Nanobody binding to a putative pyridoxamine 5'-phosphate oxidase domain

An arginine, set among the valines, glycines and phenylalanine of neighboring beta strands, marked the site studied here. The target was a putative pyridoxamine 5'-phosphate oxidase domain-containing protein from Actinomycetota, and the binder was a nanobody (VHH). All structures and outcomes were computed, and none was tested experimentally.

Target sequence: MGIAPLSIPVEPHDIGQQLHDRPFSYLITVCDGRSHVVALVPEVDGAVLRFVSTGKTSRRDVEANPFVTVVWPPSETSEYSLIADGRATVNGEGLSIVVGRAVLHRPA

Starting binder sequence: QVQLVESGGGLAKPGGSLRLSCVATGTTFGENILGWYRQAPGKDRELVAEIFPPGTTVYADSVKGRFTISRDDAKNAVYLQMSDLKSEDTAVYYCNIFIMYYDGGRLSGDDYWGQGTRVTVSS

Predicted structure:
């Protein structure tokens, strides 16, 4: 039966191709089992995401736990969110993230 | 087996320059994150510089404008050009590669380190 796939892999270097109709993302960082979520717009260069500025909590979380997730919500033209998992480094007042995996994911 | 060998450390005067080199065997640099860290006596190890493929760089604030990280994939080498050296740059410098992998569907990774090369900046 041809139900639309729940998840569709996206090559990390191709993330930018998915973003023309997604105006913002949620950046998710975690420290000591507690998540912190902020809405921000990253710059994208291949598989690298750059948040030029973040709050101090996001940077502190990354210093303790560098694994992060970035989610772009569904758009007017797609029921799929774009979800990227990556490893972050604090870079100035923000973060640089190398994406290890990305998927388009829809509600089950 | 991944091995990293640093070279280029030594004694320098304030205002001087050194170039650190790190050569890897047992892996290629490819899509991995390469970096230089340092540890001064009595202090925690700190990031100095990282280079992400295809060439994005990150620097600690204390070294911006003075140090440059670069890579040469053909030689499997990463470099740190250190200029305008200051006494506070005195430390053991470590080459690093971070290799990402998936374990049970979860993104993870391992750091690999060289044995370090000592840099001393003194009058």
């Amino acid at each position: 039966m041809g139900i639309a796939p729940l998840s569709i892999p996206v090559e990390p270097h191709d993330i930018g191709q998915q973003l023309h109709d997604r105006p913002f993302s949620y950046l998710i960082t975690v420290c000591d089992g507690r998540s912190h979520v902020v809405a921000l717009v990253p710059e994208v260069d291949g598989a690298v995401l750059r948040f030029v500025s973040t709050g101090k909590t996001s940077r502190r979380d990354v210093e303790a736990n560098p694994f992060v997730t970035v989610v772009w919500p569904p758009s007017e033209t797609s029921e799929y969110s774009l979800i990227a998992d990556g490893r972050a480094t604090v870079n100035g007042e923000g973060l640089s993230i190398v994406v290890g995996r990305a998927v388009l994911h829809r509600p089950a | 087996q991944v091995q990293l060998v640093e070279s280029g450390g030594g004694l320098a005067k304030p205002g001087g320059s050194l170039r650190l080199s790190c050569v890897a065997t047992g892996t290629t640099f490819g899509e991995n994150i390469l970096g230089w860290y340092r540890q001064a006596p009595g202090k925690d190890r700190e990031l100095v510089a990282e280079i992400f493929p295809p060439g994005t760089t990150v620097y600690a604030d204390s070294v911006k404008g003075r140090f440059t990280i670069s890579r040469d994939d053909a030689k499997n080498a990463v470099y740190l050009q250190m200029s305008d050296l200051k006494s506070e740059d005195t430390a053991v410098y470590y080459c690093n590669i971070f290799i990402m992998y998936y374990d049970g569907g979860r993104l993870s990774g391992d750091d690999y380190w060289g044995q370090g090369t000592r840099v001393t900046v003194s009058s």

Numbering ran sequentially along each chain and followed no antibody scheme. The arginine was target R87, and it formed a salt bridge with E50 in the binder's CDR2. In the same loop, F52 lay against target V48, S96 and V98, and V58 against target N91. I33 in CDR1 also met target V98. From CDR3, F98 rested on target F67 and R87, M100 on target G100, and Y102 on target R101. Every edit was made to the binder, on the running best, which was initially this starting design.

The first design carried L107M in CDR3, where the leucine covered target F67, D85 and G86. In our computational screen, the edit was predicted to weaken binding greatly. No reliable pose emerged, and the starting design was kept. Methionine is also hydrophobic, but it is unbranched and more flexible, so this patch may have needed a side chain with a more definite shape.

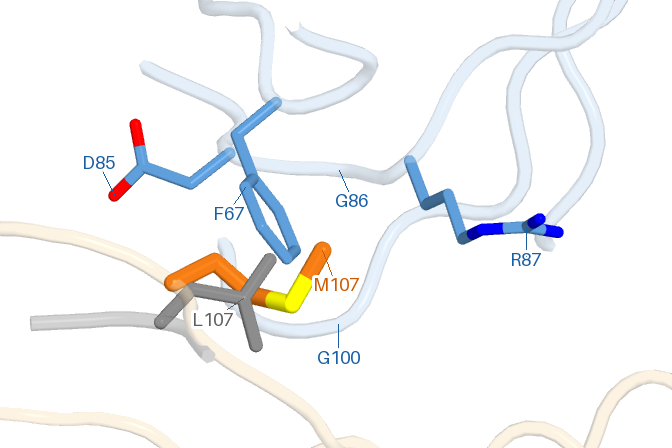
L107M beside target F67, D85, G86, R87 and G100, with the old side chain in gray, the new one in orange and target residues in blue. Here and below, any dashes link polar atoms that lie close in one sampled model; a bond that most other predictions lack is treated as absent in the text.

L107F replaced the same leucine, over target F67, D85 and G86, with an aromatic ring. Computationally, this binder bound favorably compared with the starting design, and it became the running best. The phenylalanine kept the leucine's partners and also reached target R87 and G100, probably because a flat ring could spread across a surface left open by glycines. The pose shifted as well. Binder Y37 gained a hydrogen bond to target R87 and binder L47 met target N91, while binder D44 came near the like charge of target E63. Binder M100 and Y102 lost their packing against target G100 and R101, respectively. The gain may therefore have reflected the whole rearrangement.

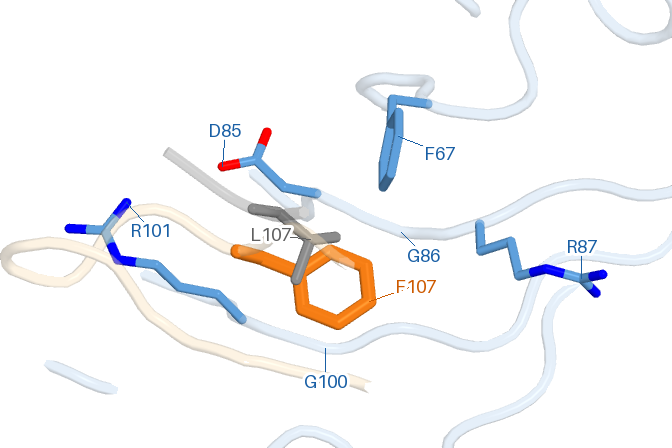
L107F with target F67, D85, G86, R87, G100 and R101.

S108G removed the side chain of the next CDR3 residue, a serine that only grazed target F67. For this variant, predicted affinity fell far below that of the running best, and the edit was dropped. The binder could not be placed with confidence. So light a contact did not explain the loss, though glycine may have loosened the loop next to binder F107.

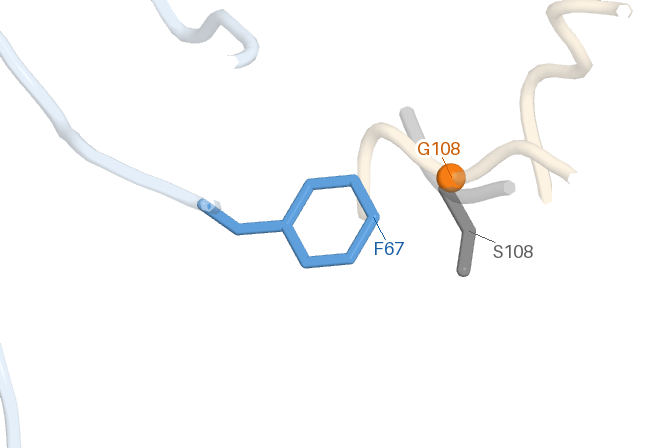
S108G with target F67.

T56V swapped a hydroxyl for a methyl group in CDR2, where the threonine lightly brushed target H13 and V48. Predicted affinity after the edit stood far below that of the running best, which was retained. The valine did settle against target V48, so the contacts offered no clear explanation. The hydroxyl may have mattered for solvation or loop shape.

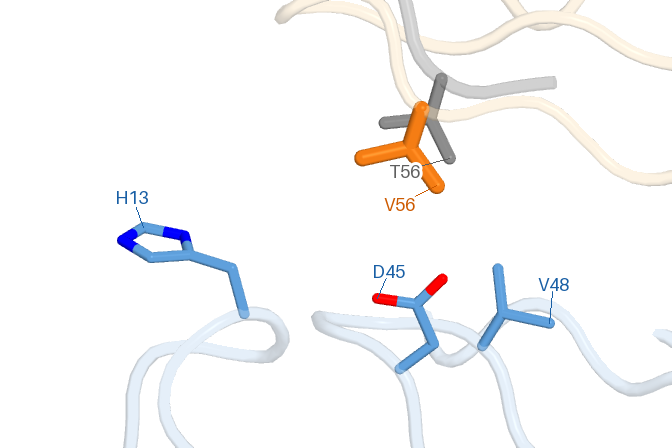
T56V with target H13, D45 and V48.

Y102P changed a CDR3 tyrosine that lay against target G100 and hydrogen-bonded to its backbone. Modeling suggested that the binder lost much of its affinity, and the edit was discarded. There was no dependable pose. Proline lacks the aromatic ring, the hydroxyl and the backbone NH of tyrosine, and it constrains the chain, so it probably disturbed both the contact and the loop.

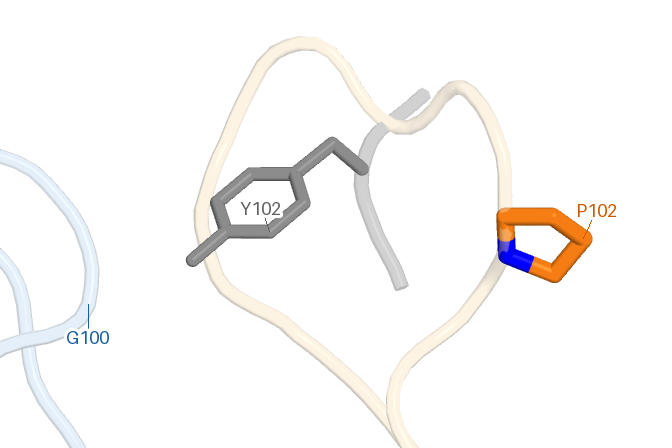
Y102P, laid onto the earlier design's pose, with target G100.

N96D put a negative charge at the base of CDR3, where the asparagine made glancing contact with target R87. The edit was predicted to weaken binding sharply and was not kept. Although an acid near an arginine could in principle form a salt bridge, no convincing complex was obtained. The amide may have supported the loop, or the charge may have been costly in a sheltered position.

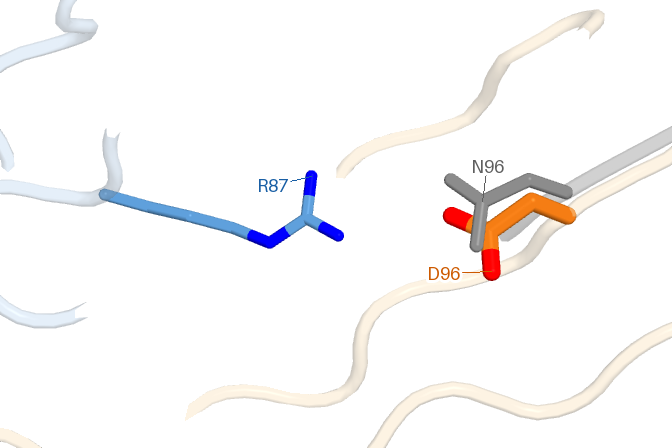
N96D with target R87.

Y59R+N96Q+G105K changed CDR2 and CDR3 together. Binder Y59 and G105 had made backbone hydrogen bonds to target N91 and R101, respectively, and binder N96 had just reached target R87. Computationally, this binder bound very unfavorably compared with the running best, which stayed in place. Its pose was unresolved. Added positive charge may have suited an arginine-bearing surface poorly, but the loss could not be assigned to any one edit.

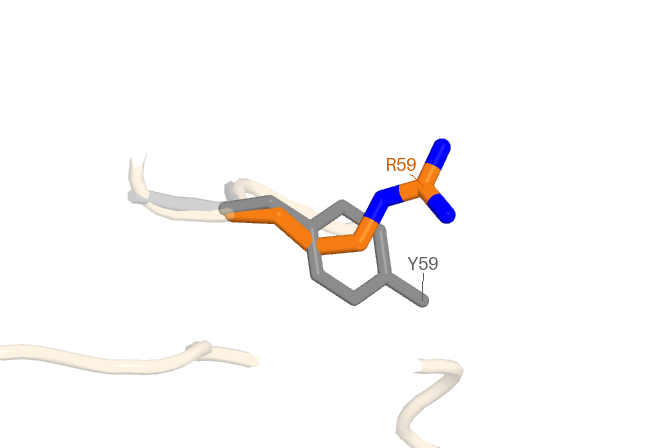
Y59R, laid onto the earlier design's pose, with no target residue close enough to be drawn.

F107N put a small polar amide in place of the ring that spanned target F67, D85, G86, R87 and G100. For this variant, predicted affinity fell steeply, and the phenylalanine was kept. No trustworthy binding position was found. Together with the methionine result, this suggested that the patch needed hydrophobic bulk of a suitable shape, such as leucine or phenylalanine supplied.

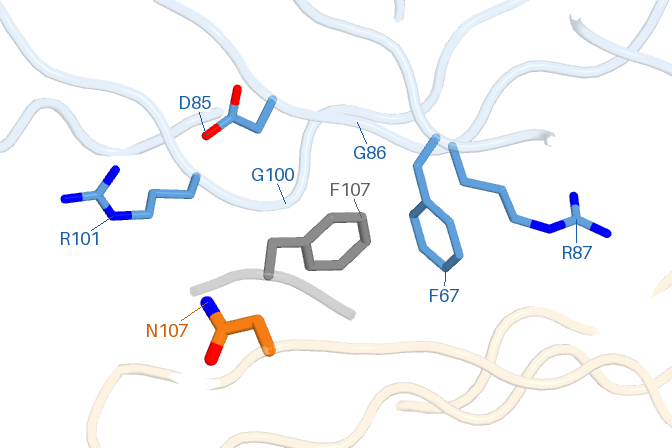
F107N, laid onto the earlier design's pose, with target F67, D85, G86, R87, G100 and R101.

F52L shrank a CDR2 residue that sat against target V48 and V98. Predicted affinity after the edit stood above that of the running best, and the design carrying both F52L and L107F took its place. The leucine touched the same valines, so new contacts did not account for the gain. A smaller, branched side chain may simply have fitted against them with less crowding.

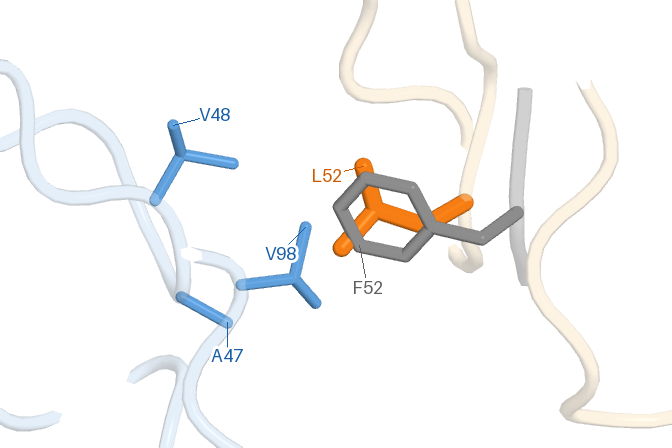
F52L with target A47, V48 and V98.

G105Y added a large side chain to the CDR3 glycine whose backbone hydrogen-bonded to target R101. Modeling suggested that the binder lost affinity, and the edit was set aside. The tyrosine made only faint contact with target R101, and the hydrogen bond disappeared. Binder Y102 also lost its packing and hydrogen bond at target G100. Glycine probably allowed a backbone shape that presented this part of the loop to the target.

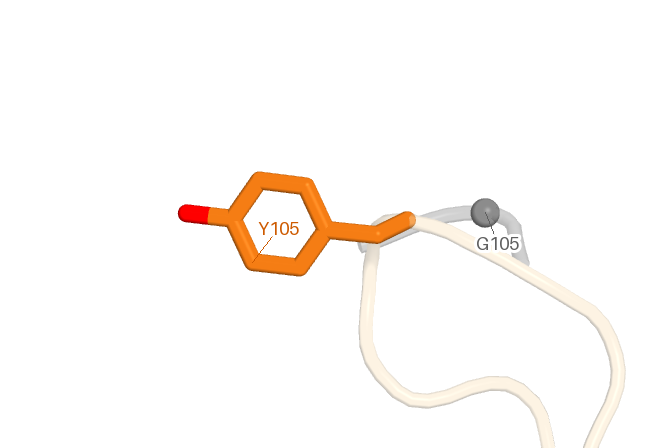
G105Y, with no target residue close enough to be drawn.

In Y59H+G105D+G109M, the original binder Y59 and G109 had skimmed target N91 and F67, respectively, while G105 had held the backbone bond to target R101. The combination was predicted to weaken binding greatly and was not adopted. Binder M109 lay against target F67 and R87, and binder H59 and D61 made backbone hydrogen bonds to target N91. Binder M100 regained target G100. However, binder D105 had no lasting contact, binder F98 lost target F67, and binder Y102 left target G100 for R101. The methionine may have displaced F98, or losing the glycines may have reshaped CDR3, but the edits' effects could not be separated.

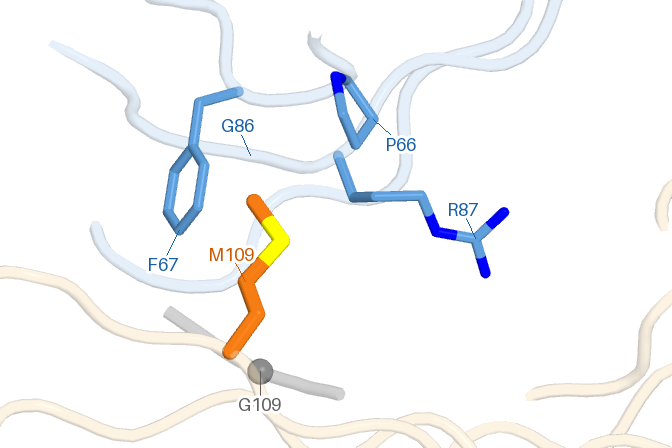
G109M with target P66, F67, G86 and R87.

I33S made a CDR1 residue small and polar where the isoleucine had rested on target V98. Computationally, this binder bound much less favorably than the running best, and the isoleucine stayed. The serine scarcely reached the valine. Binder Y102 moved its packing from target G100 to R101, and binder F107 lost target R87. The isoleucine probably both covered a hydrophobic spot and helped to seat the rest of the interface.

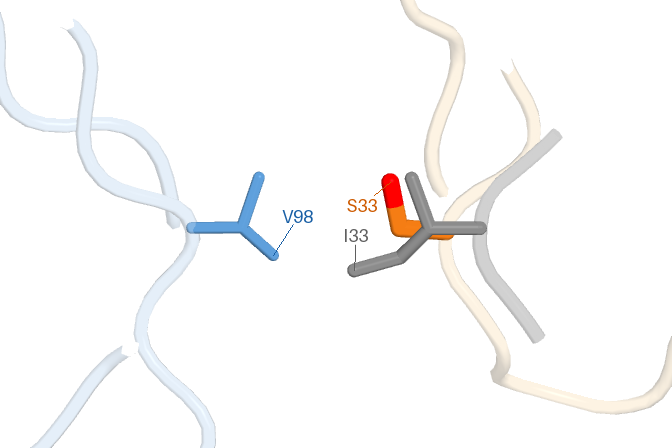
I33S with target V98.

V58I+R106Y+F107L lengthened a CDR2 valine that touched target V48, replaced a CDR3 arginine with no steady partner, and restored leucine where phenylalanine had spanned target F67, D85, G86, R87 and G100. For this variant, predicted affinity rose, and it became the running best, with F52L retained. Binder I58 reached target S96 as well as V48, Y106 still had no steady partner, and L107 covered target F67, D85 and G86. Binder M100 again met target G100, while binder Y102 packed against target R101 and moved its hydrogen bond from the backbone of target G100 to that of R101. A salt bridge between binder D111 and target R87 was lost. Fuller CDR2 packing, less positive charge or a reseated CDR3 could each have helped, and none was tested alone.

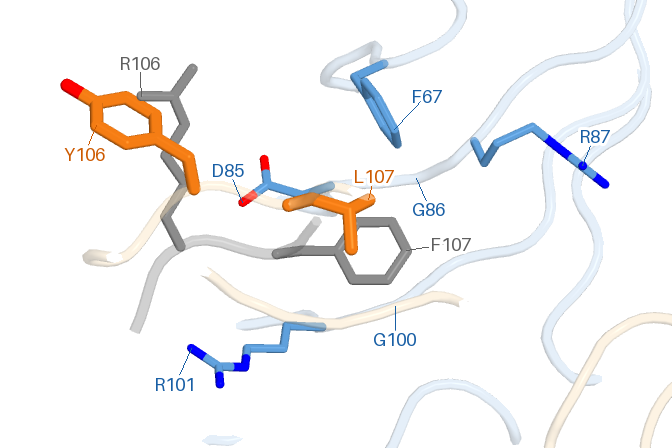
F107L and R106Y with target F67, D85, G86, R87, G100 and R101.

E31D shortened an acidic CDR1 residue that had no persistent contact with the target. Predicted affinity stood about level with that of the running best, which was left as it was. The aspartate also found no partner, consistent with a conservative edit outside the interface.

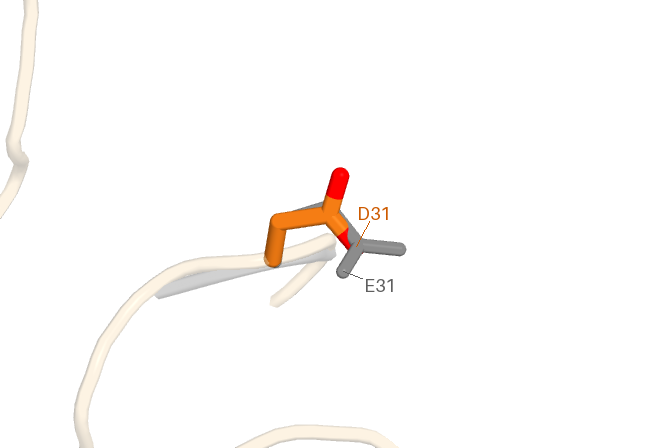
E31D, with no target residue close enough to be drawn.

Y59W enlarged the CDR2 tyrosine whose backbone hydrogen-bonded to target N91. Modeling suggested that the binder roughly retained its affinity, and the edit was not carried forward. Tryptophan kept the same bond. Because the contact ran through the backbone, exchanging one aromatic side chain for another probably mattered little.

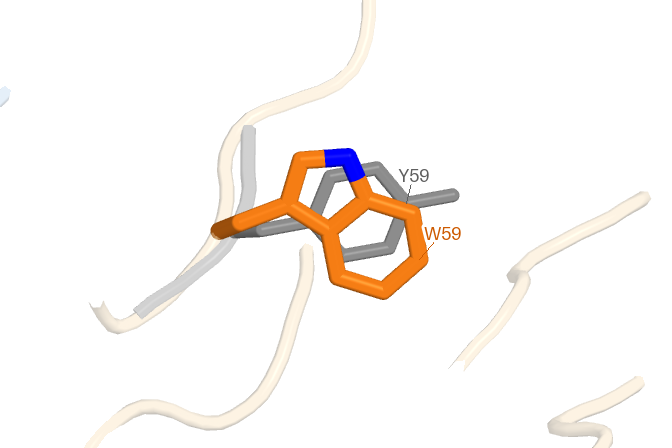
Y59W, with no target residue close enough to be drawn.

E31D+T56V+S108G combined earlier edits on the current running best, in which binder E31 had no steady partner, T56 rested on target V48 and S108 grazed target F67. The combination was predicted to weaken binding and was dropped. The edited positions kept much the same contacts, while binder M100 lost target G100 and binder Y102 gained a hydrogen bond to its backbone. Since E31D alone had been neutral, T56V, S108G or both were the likely cause. The loss was milder than either had produced on an earlier design, suggesting that their cost depended on the surrounding sequence.

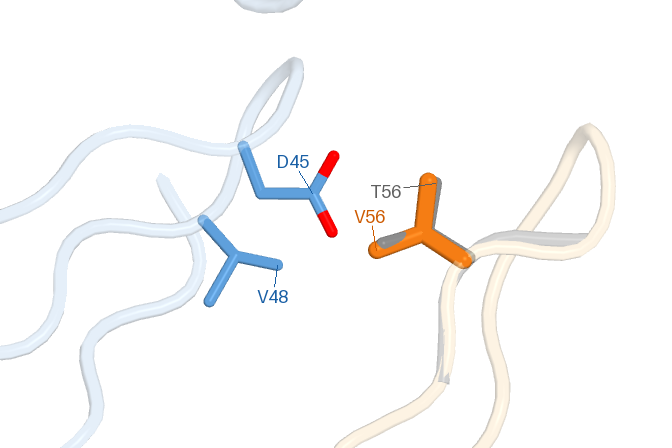
T56V with target D45 and V48.

The best design overall was the one produced by V58I+R106Y+F107L. With position 107 back at leucine, it differed from the start by F52L+V58I+R106Y. It was predicted to bind far better than the starting design, with a confidently modeled interface.

Final binder sequence: QVQLVESGGGLAKPGGSLRLSCVATGTTFGENILGWYRQAPGKDRELVAEILPPGTTIYADSVKGRFTISRDDAKNAVYLQMSDLKSEDTAVYYCNIFIMYYDGGYLSGDDYWGQGTRVTVSS

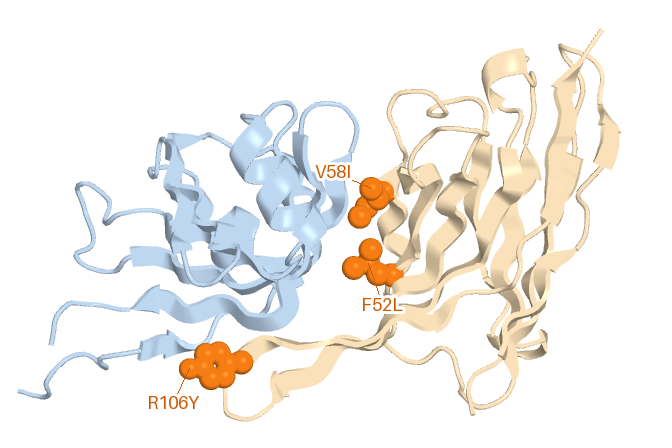
The whole final complex, with the target in pale blue, the binder in pale orange and side chains that differ from the start as orange spheres.

For this target, the predictions favored hydrophobic cover of its valines, by binder I33 and L52 at V98 and by binder L52, T56 and I58 at V48. Leucine was preferred to phenylalanine at binder position 52, and threonine to valine at 56. The patch at target F67, D85 and G86 called for leucine or phenylalanine at binder position 107. Beside it, binder F98 lay against target F67 and R87, while binder M100 and Y102 covered the stretch at target G100 and R101. The best model also paired binder E50 with target R87 and binder D61 with target R50, and set framework Y37 and L47 against target T89, though these binder positions were never varied. Binder Y59 held target N91 through its backbone and tolerated tryptophan.

The predictions argued against serine at binder position 33, methionine or asparagine at 107, aspartate at 96 and proline at 102. They also favored keeping binder G105 and S108, since residues with little side-chain contact appeared able to shape how CDR3 met the target.